User: What surface of the target does this minibinder cover? The target is a DUF736 domain-containing protein from Alphaproteobacteria.

Target sequence: MATIGTFKKTGDEFKGSITTLSVQAKNVRLVPETNSSSDKAPSHRLYVGDAEIGAAWKNAGNGDKRPTYSVKLDDPSFTAPVHALLVERQDGDFDLIWTRPAKRRGR

Starting binder, 74 residues: SPWMEVMHAAGKMVNNADKYAPMSRDKVLSIAEKEFKRKFLAAGGVLTPDDEEDMEELAEEIYDLIMRAAAENQ

The predicted pose of the binder on its target:
Amino acid sequence: MATIGTFKKTGDEFKGSITTLSVQAKNVRLVPETNSSSDKAPSHRLYVGDAEIGAAWKNAGNGDKRPTYSVKLDDPSFTAPVHALLVERQDGDFDLIWTRPAKRRGR
Amino acid sequence: SPWMEVMHAAGKMVNNADKYAPMSRDKVLSIAEKEFKRKFLAAGGVLTPDDEEDMEELAEEIYDLIMRAAAENQ
């Protein structure tokens, strides 16, 4: 598991970057979703410019401590979706931490 | 998706770090792996050895995140 990005939160929006061997995206934004048709809808959508590259869901917490977000990155250039967690650091910034889907390594 | 449900479970455990921080490492890993498998299967997933290995790795990483988050809450 690896930290693949870092983000700053301003209001309800996150801004940052994602860096892996094959992906170098600067100016990534997590934009709050205001049109929810379901309580299972994402809390944010991820963009680079006008391109939607994924979505994030705020994980139900047991209070107001450091929330986490489940992030799914899915772009036509990917062979499979990328799963990650967005986790708050001590300094208030957030790490995007990648987890491995079983079938996609090395392919 | 089955793996997305696993990610939700993982994130919820980190959200609840203060609950798990007093437990032993082996207990936390066991709880995490059991919950990941449960969520994966409930979402229609079919467990493979690779999936189980990935869940073990995720549990280890989640434990580290839990300890970090709990320490930062002090």
């Amino acid at each position: 598991m690896a930290t693949i990005g870092t983000f700053k939160k301003t209001g309800d929006e996150f801004k940052g970057s994602i860096t892996t061997l094959s992906v170098q995206a600067k100016n990534v934004r997590l934009v709050p979703e205001t049109n929810s048709s379901s309580d299972k809808a994402p809390s944010h959508r991820l963009y680079v410019g006008d391109a939607e590259i994924g979505a994030a869901w705020k994980n139900a917490g047991n209070g107001d401590k450091r929330p986490t977000y489940s992030v799914k990155l899915d772009d036509p250039s990917f062979t499979a979706p990328v799963h990650a967690l967005l986790v708050e650091r001590q300094d208030g910034d957030f790490d995007l931490i990648w987890t491995r889907p079983a079938k996609r390594r090395g392919r | 998706s089955p793996w997305m449900e696993v990610m939700h479970a993982a994130g919820k455990m980190v959200n609840n770090a203060d609950k798990y921080a007093p437990m032993s490492r082996d207990k936390v890993l066991s709880i995490a792996e059991k919950e990941f498998k449960r969520k994966f299967l409930a979402a229609g997933g079919v467990l493979t050895p690779d999936d189980e290995e990935d869940m073990e790795e995720l549990a280890e990483e989640i434990y580290d995140l839990i300890m970090r988050a709990a320490a930062e809450n002090q």

Reply: It covers a face of β-strands, including target W57, S70, H83, L85, V87 and I97, along with neighbouring loops. Binder helix 1 lies across the strands and reaches the target loop from N59 to T68. Binder helix 3 runs past target A102, M1 and I97 toward R66 and Q90. All structures and binding outcomes here are computed predictions, not measurements. Each trial makes a swap in the binder and is compared with the baseline, the best design so far.

User: Does D54→E help or hurt?

Reply: Neither, by prediction, so D54 stays. On helix 3, this aspartate hydrogen-bonds to the backbone of target A102. Glutamate keeps the charge but is longer, and rests against target P101 instead. Elsewhere, binder D18 loses its salt bridge to target K65 and binder E72 its hydrogen bond to the target Q90 backbone, with no evident net cost.

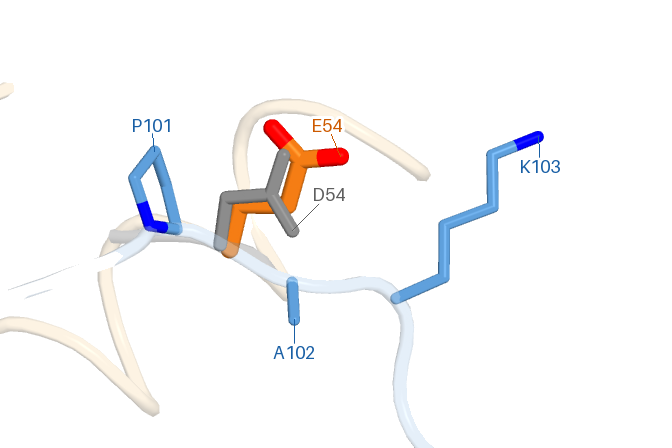
D54→E near target P101, A102 and K103, with the old binder overlaid on the new pose, the old side chain gray, the new one orange and target residues blue. Here and below, any dashes link polar atoms that lie close in one sampled model; the text follows the consensus of the predictions, so the two can differ.

User: Verdict on A69→W?

Reply: Neutral in the model, and the swap is not kept. Binder A69, on helix 3, only grazes target R66, whereas the large tryptophan ring lies against R66, T68 and V87. Binder L65 also gains contact with target M1. However, binder R68 loses its salt bridge to target D95, and binder E72 its bond to the Q90 backbone, so gains and losses may cancel.

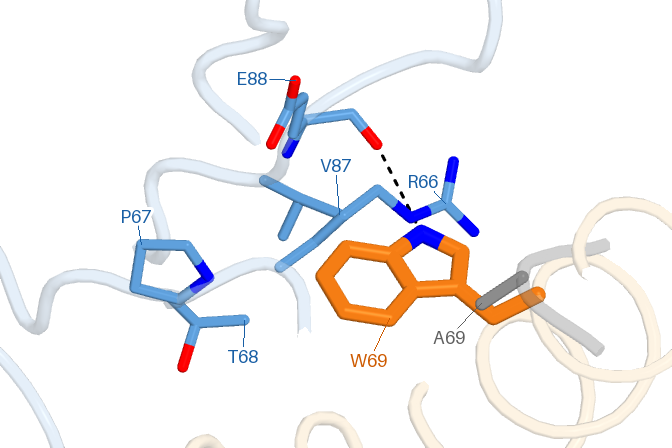
A69→W beside target R66, T68 and V87.

User: Does N73→E weaken binding?

Reply: No, predicted binding looks unaffected, and N73 remains. Near the end of helix 3, the asparagine just brushes target K65 and R66. Glutamate settles against R66 and forms a salt bridge with it. The charges suit each other, but the pairing may only repay the cost of drawing both groups away from water.

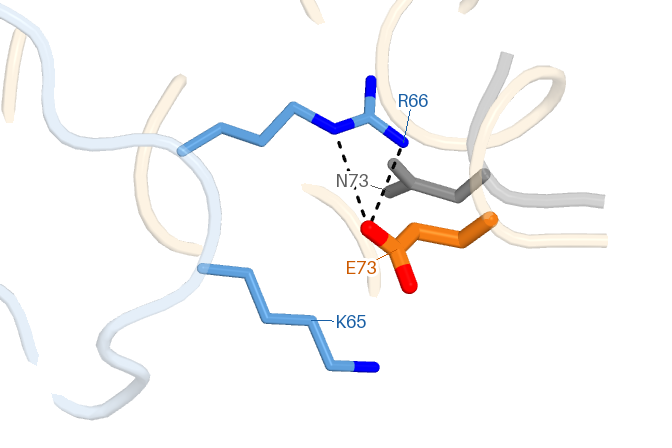
N73→E with target K65 and R66.

User: Does D54→W help or hurt?

Reply: Neither, the model suggests, so the starting design is still the baseline. Like glutamate, tryptophan trades the hydrogen bond to the target A102 backbone for contact with P101. Since such different side chains fare alike, this position probably contributes little.

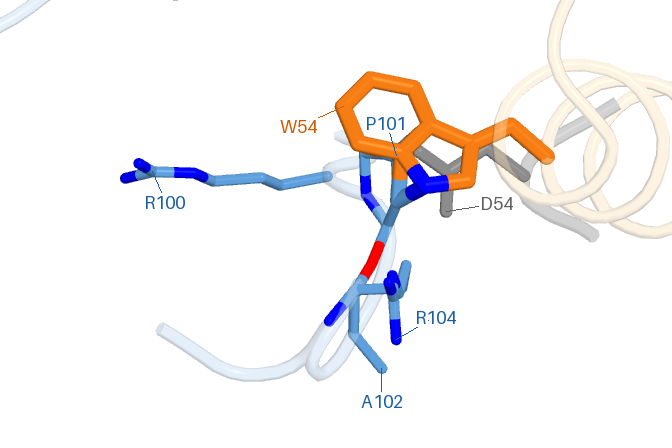
D54→W near target R100, P101 and A102.

User: Verdict on M4→Y?

Reply: Strongly detrimental in the prediction, so M4 stays. This helix 1 methionine nestles against target W57, S70 and H83 on the strands. With tyrosine, the binder cannot be placed reliably, so its new contacts are unknown. A rigid aromatic ring may not fit where a flexible methionine does.

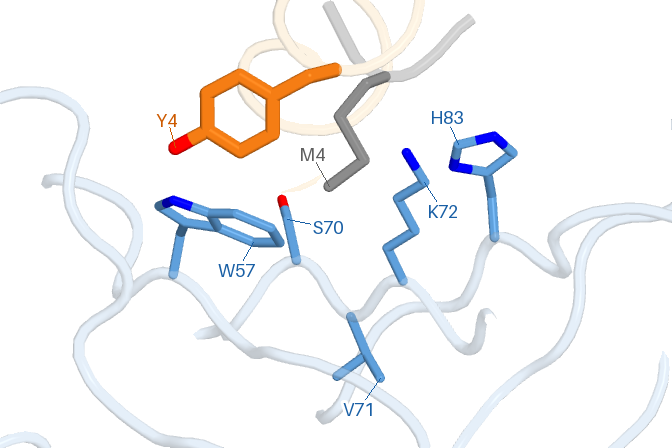
M4→Y among target W57, S70, K72 and H83.

User: Does E61→A help or hurt?

Reply: It helps predicted binding, and A61 enters the baseline. At this helix 3 position, both glutamate and alanine touch target M1, and the only other change is that binder M4 loses contact with target S70. The contacts therefore don't explain the gain. Possibly a small nonpolar group is a better neighbour for the target's methionine than a carboxylate that needs water around it.

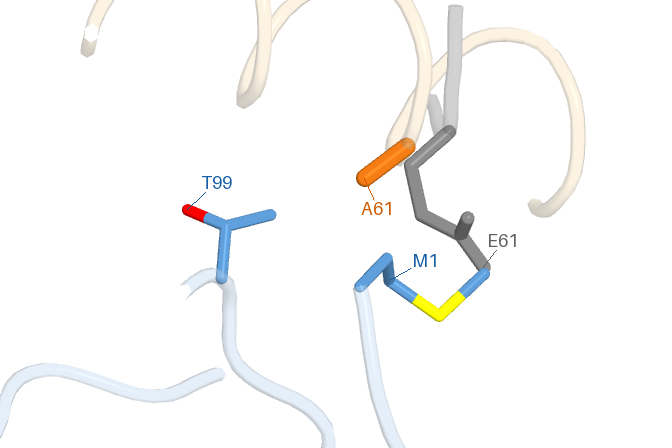
E61→A next to target M1 and T99.

User: Does N16→D weaken binding?

Reply: No, it is predicted to strengthen it, and the baseline becomes E61→A + N16→D. In the design carrying A61, binder N16 on helix 1 hardly reaches target N62. Aspartate forms a hydrogen bond to that residue's backbone. It is about the size of asparagine, but its charged carboxylate is a stronger acceptor for a backbone NH, which may help it hold this loop.

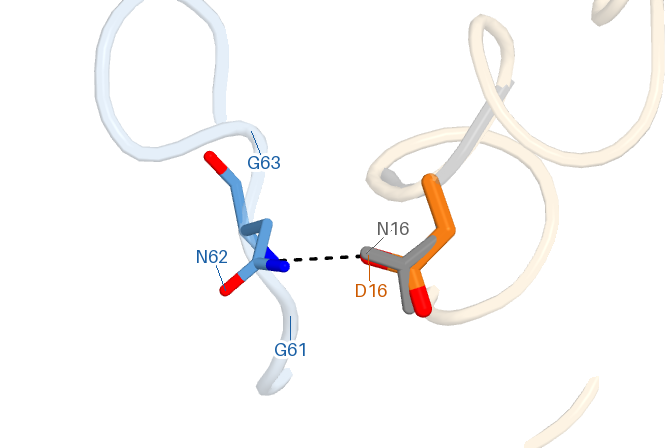
N16→D beside target G61, N62 and G63.

User: Verdict on L65→I?

Reply: Detrimental, as modelled, so leucine stays. From helix 3, binder L65 touches the nonpolar target residues M1, V87 and I97. Isoleucine keeps V87 and I97 but loses M1, and the salt bridge from binder R68 to target D95 also goes. Isoleucine is the same size but branches closer to the backbone, so shape seems to matter on this patch.

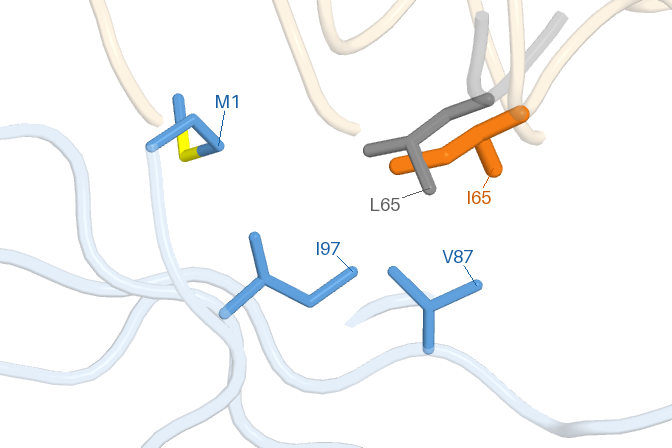
L65→I with target M1, V87 and I97.

User: Does M4→K weaken binding?

Reply: Yes, predicted binding falls sharply, and the swap is dropped. In the baseline, binder M4 lies against target W57, K72 and H83. Lysine retains only W57. Nearby, binder H8 gains packing against target N59 but loses its contact with W57 and its hydrogen bond to S70. Lysine is flexible like methionine, so the likelier problem is its positive charge next to target K72.

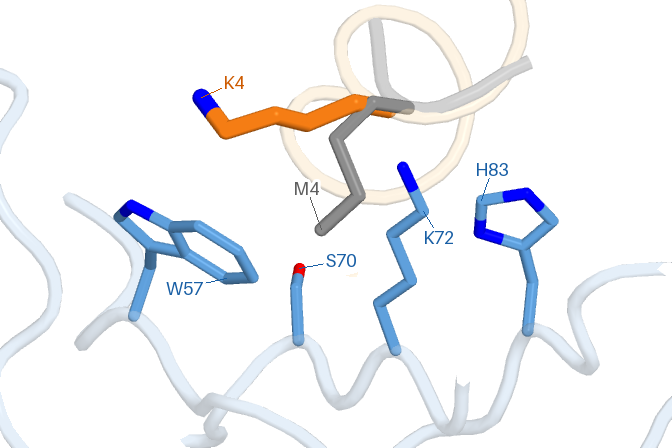
M4→K among target W57, S70, K72 and H83.

User: Does M7→S help or hurt?

Reply: It hurts in the prediction, so M7 is retained. This helix 1 methionine spreads over target H83, A84 and L85 and has a backbone hydrogen bond with S70. Serine preserves that bond but loses the packing, probably because it is too short and polar to cover the strand. On helix 3, binder E72 also loses its bond to the target Q90 backbone.

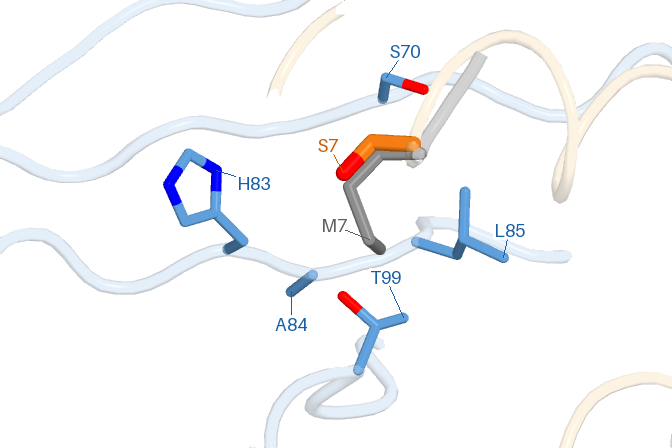
M7→S near target S70, H83, A84 and L85.

User: Verdict on M7→H?

Reply: Severely detrimental by prediction, and the baseline stands. No dependable bound arrangement emerges to compare with methionine's fit against target H83, A84 and L85. Histidine fares worse than serine, which suggests that a stiff, polar ring is harder to accommodate here than an empty space.

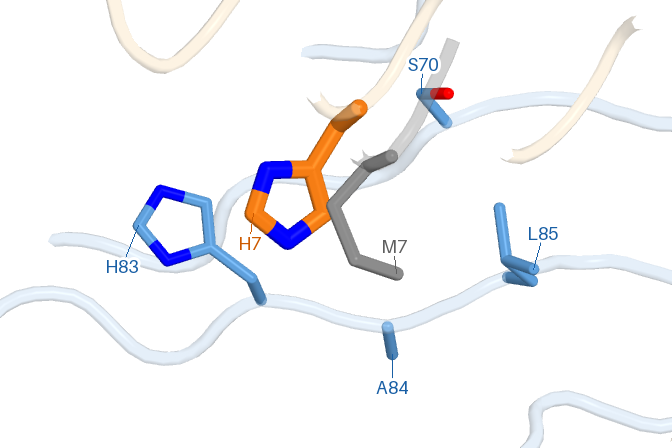
M7→H near target S70, H83, A84 and L85.

User: Does G11→Y weaken binding?

Reply: Yes, it is expected to weaken it greatly, so G11 stays. The glycine sits in helix 1, with a backbone hydrogen bond to target T68. The tyrosine variant has no trustworthy placement on the target. Glycine's lack of a side chain plausibly lets the helix approach closely, leaving no room for a bulky ring.

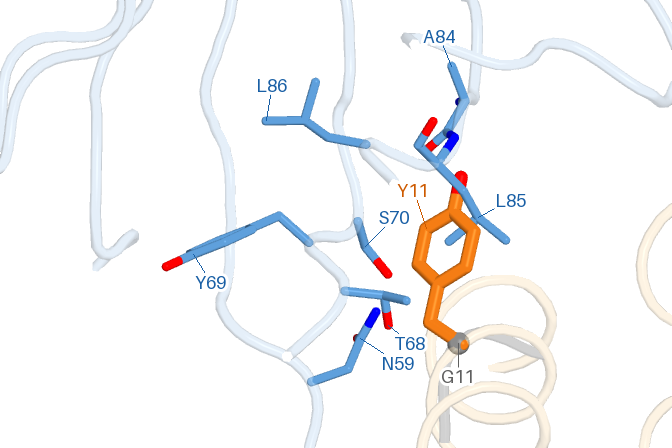
G11→Y, with the variant overlaid on the earlier design's pose, near target N59, T68, S70 and L85.

User: Does E72→M help or hurt?

Reply: It helps a great deal in the model, and M72 joins the baseline. Near the end of helix 3, binder E72 forms a salt bridge with target R66, touches Q90 and hydrogen-bonds to its backbone. Methionine gives up those polar links, lies against R66, R89 and Q90, and has a backbone hydrogen bond with R66. Binder R68 also gains a bond to the target E88 backbone, and binder N15 a contact with target G63. Arginine and glutamine have nonpolar stretches behind their polar tips, which may offer methionine a good surface.

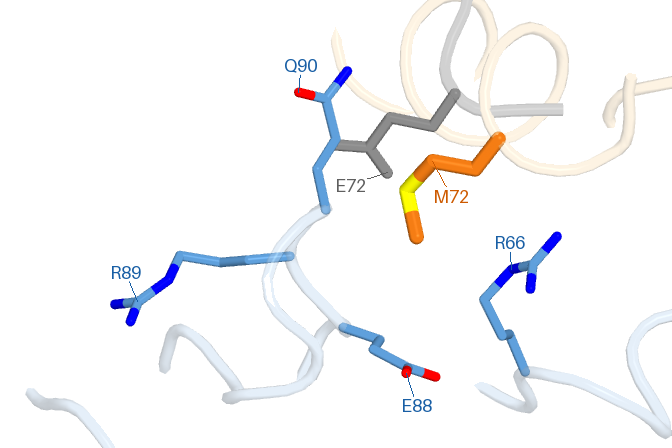
E72→M among target R66, E88, R89 and Q90.

User: Verdict on M72→V?

Reply: Highly detrimental, as computed, so methionine stays. Valine still touches target R66 and Q90, but loses R89 and the backbone hydrogen bond with R66. The contacts that binder N15 and R68 gain alongside methionine disappear too. Being nonpolar is apparently not enough: valine has less reach, and its branched shape is less suited to a helix.

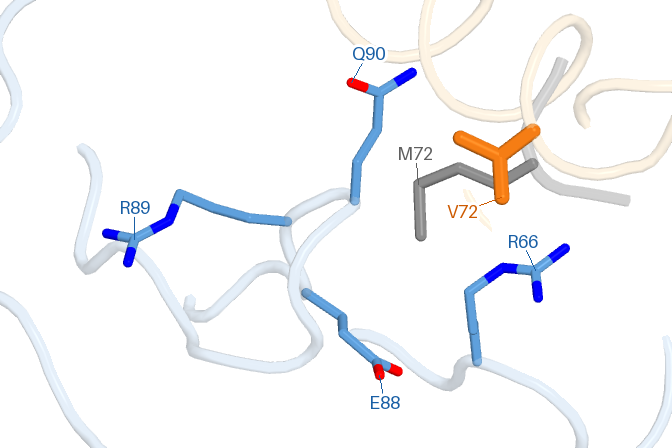
M72→V among target R66, E88, R89 and Q90.

User: Does E53→H weaken binding?

Reply: No, modelled binding is about the same, and E53 remains. Neither side chain makes a lasting contact with the target from this spot on helix 3, which probably explains why replacing the acid with a ring matters so little.

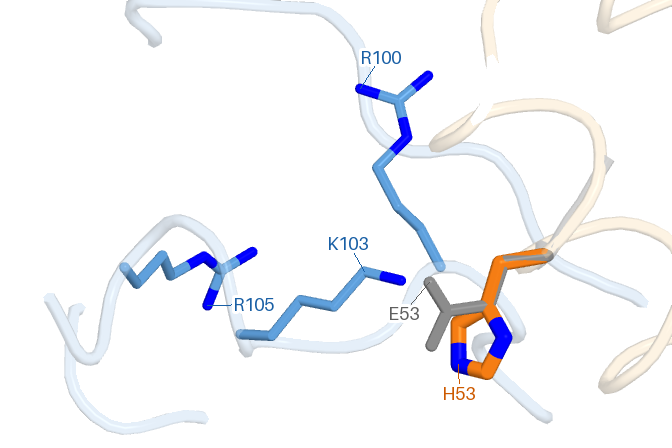
E53→H with target R100, K103 and R105.

User: Does N15→Y help or hurt?

Reply: It hurts predicted binding and is not carried forward. Binder N15, on helix 1, tucks into the target loop, hydrogen-bonding to the backbones of N59, A60, G63 and T68 and to the T68 side chain. Tyrosine merely leans on A60 and P67. Binder H8 also loses hydrogen bonds with target N59 and S70, and binder K12 its contact with A60, although binder D51 gains a salt bridge to target R107. A compact amide that both donates and accepts hydrogen bonds seems to suit this loop's exposed backbone.

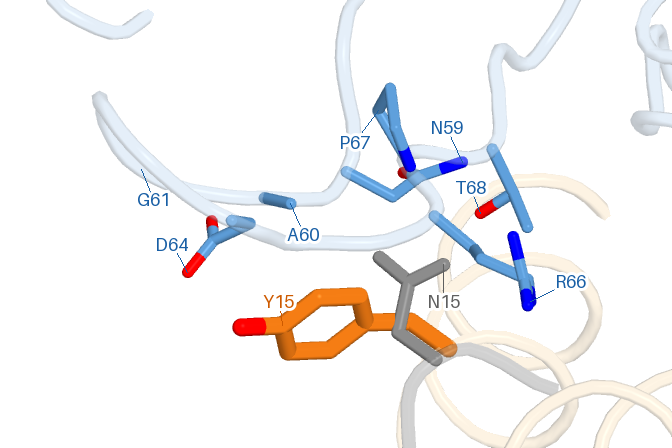
N15→Y beside target N59, A60, G61, P67 and T68.

User: Verdict on E53→N?

Reply: Neutral by prediction, leaving the baseline unchanged. Asparagine, like glutamate and histidine, finds no consistent partner on the target. Binder H8 loses its backbone hydrogen bond with target S70, without a noticeable penalty.

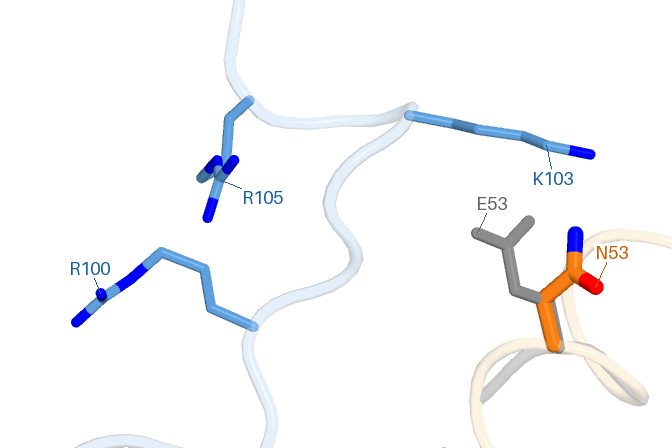
E53→N with target R100, K103 and R105.

User: Does D16→P weaken binding?

Reply: Yes, by a wide margin in the model, so D16 stays. Proline loses aspartate's hydrogen bond to the target N62 backbone and makes no stable contact in its place. Neighbouring binder N15 loses its packing against target G63 and T68 and its bond to the T68 side chain, while binder L65 regains target M1. Proline lacks a backbone NH and may distort helix 1 just where it meets the loop.

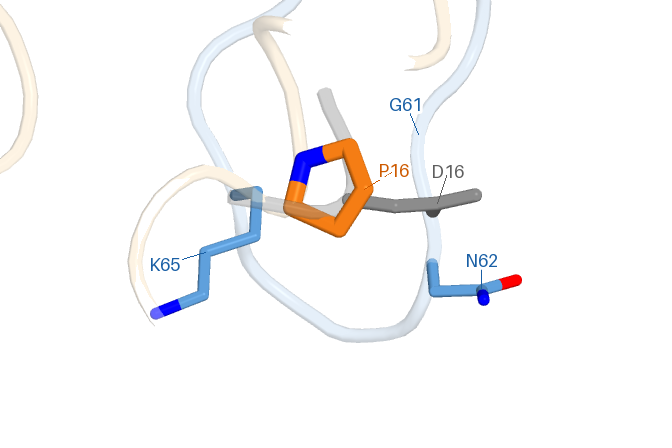
D16→P near target G61, N62 and K65.

User: Which design is best overall?

Reply: The one carrying N16→D + E61→A + E72→M. It is predicted to bind far better than the start, and its interface is modelled with confidence.

Final sequence: SPWMEVMHAAGKMVNDADKYAPMSRDKVLSIAEKEFKRKFLAAGGVLTPDDEEDMEELAEAIYDLIMRAAAMNQ

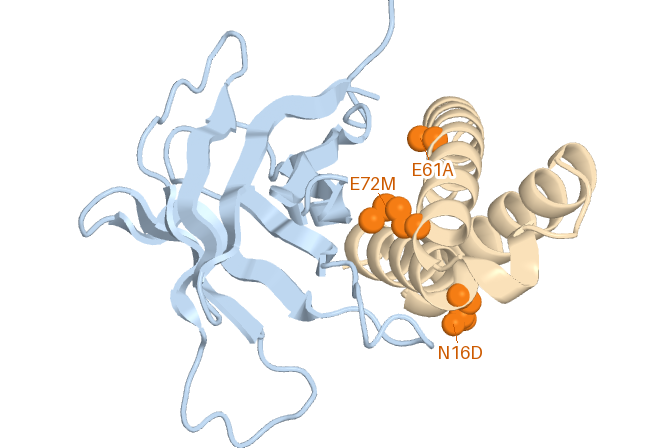
The whole final complex, with the target pale blue, the binder pale orange and the side chains that differ from the start as orange spheres.

User: What does this target want from a binder?

Reply: On binder helix 1, the predictions favor flexible, nonpolar methionines at positions 4 and 7, covering the strands around target W57, H83 and L85. They favor glycine over a bulky ring at 11, close to target T68. Against the target loop from N59 to T68, they prefer short hydrogen-bonding side chains, asparagine at 15 and aspartate at 16.

On binder helix 3, they favor small, uncharged alanine at 61 beside target M1, leucine at 65 against V87 and I97, and a long methionine at 72 along R66, R89 and Q90. Binder positions 53, 54, 69 and 73 tolerate the swaps tried but gain nothing, even where packing or a salt bridge is added.

The predictions argue against tyrosine at binder positions 4, 11 and 15, lysine at 4, serine or histidine at 7, proline at 16, and side chains that branch near the backbone at 65 and 72.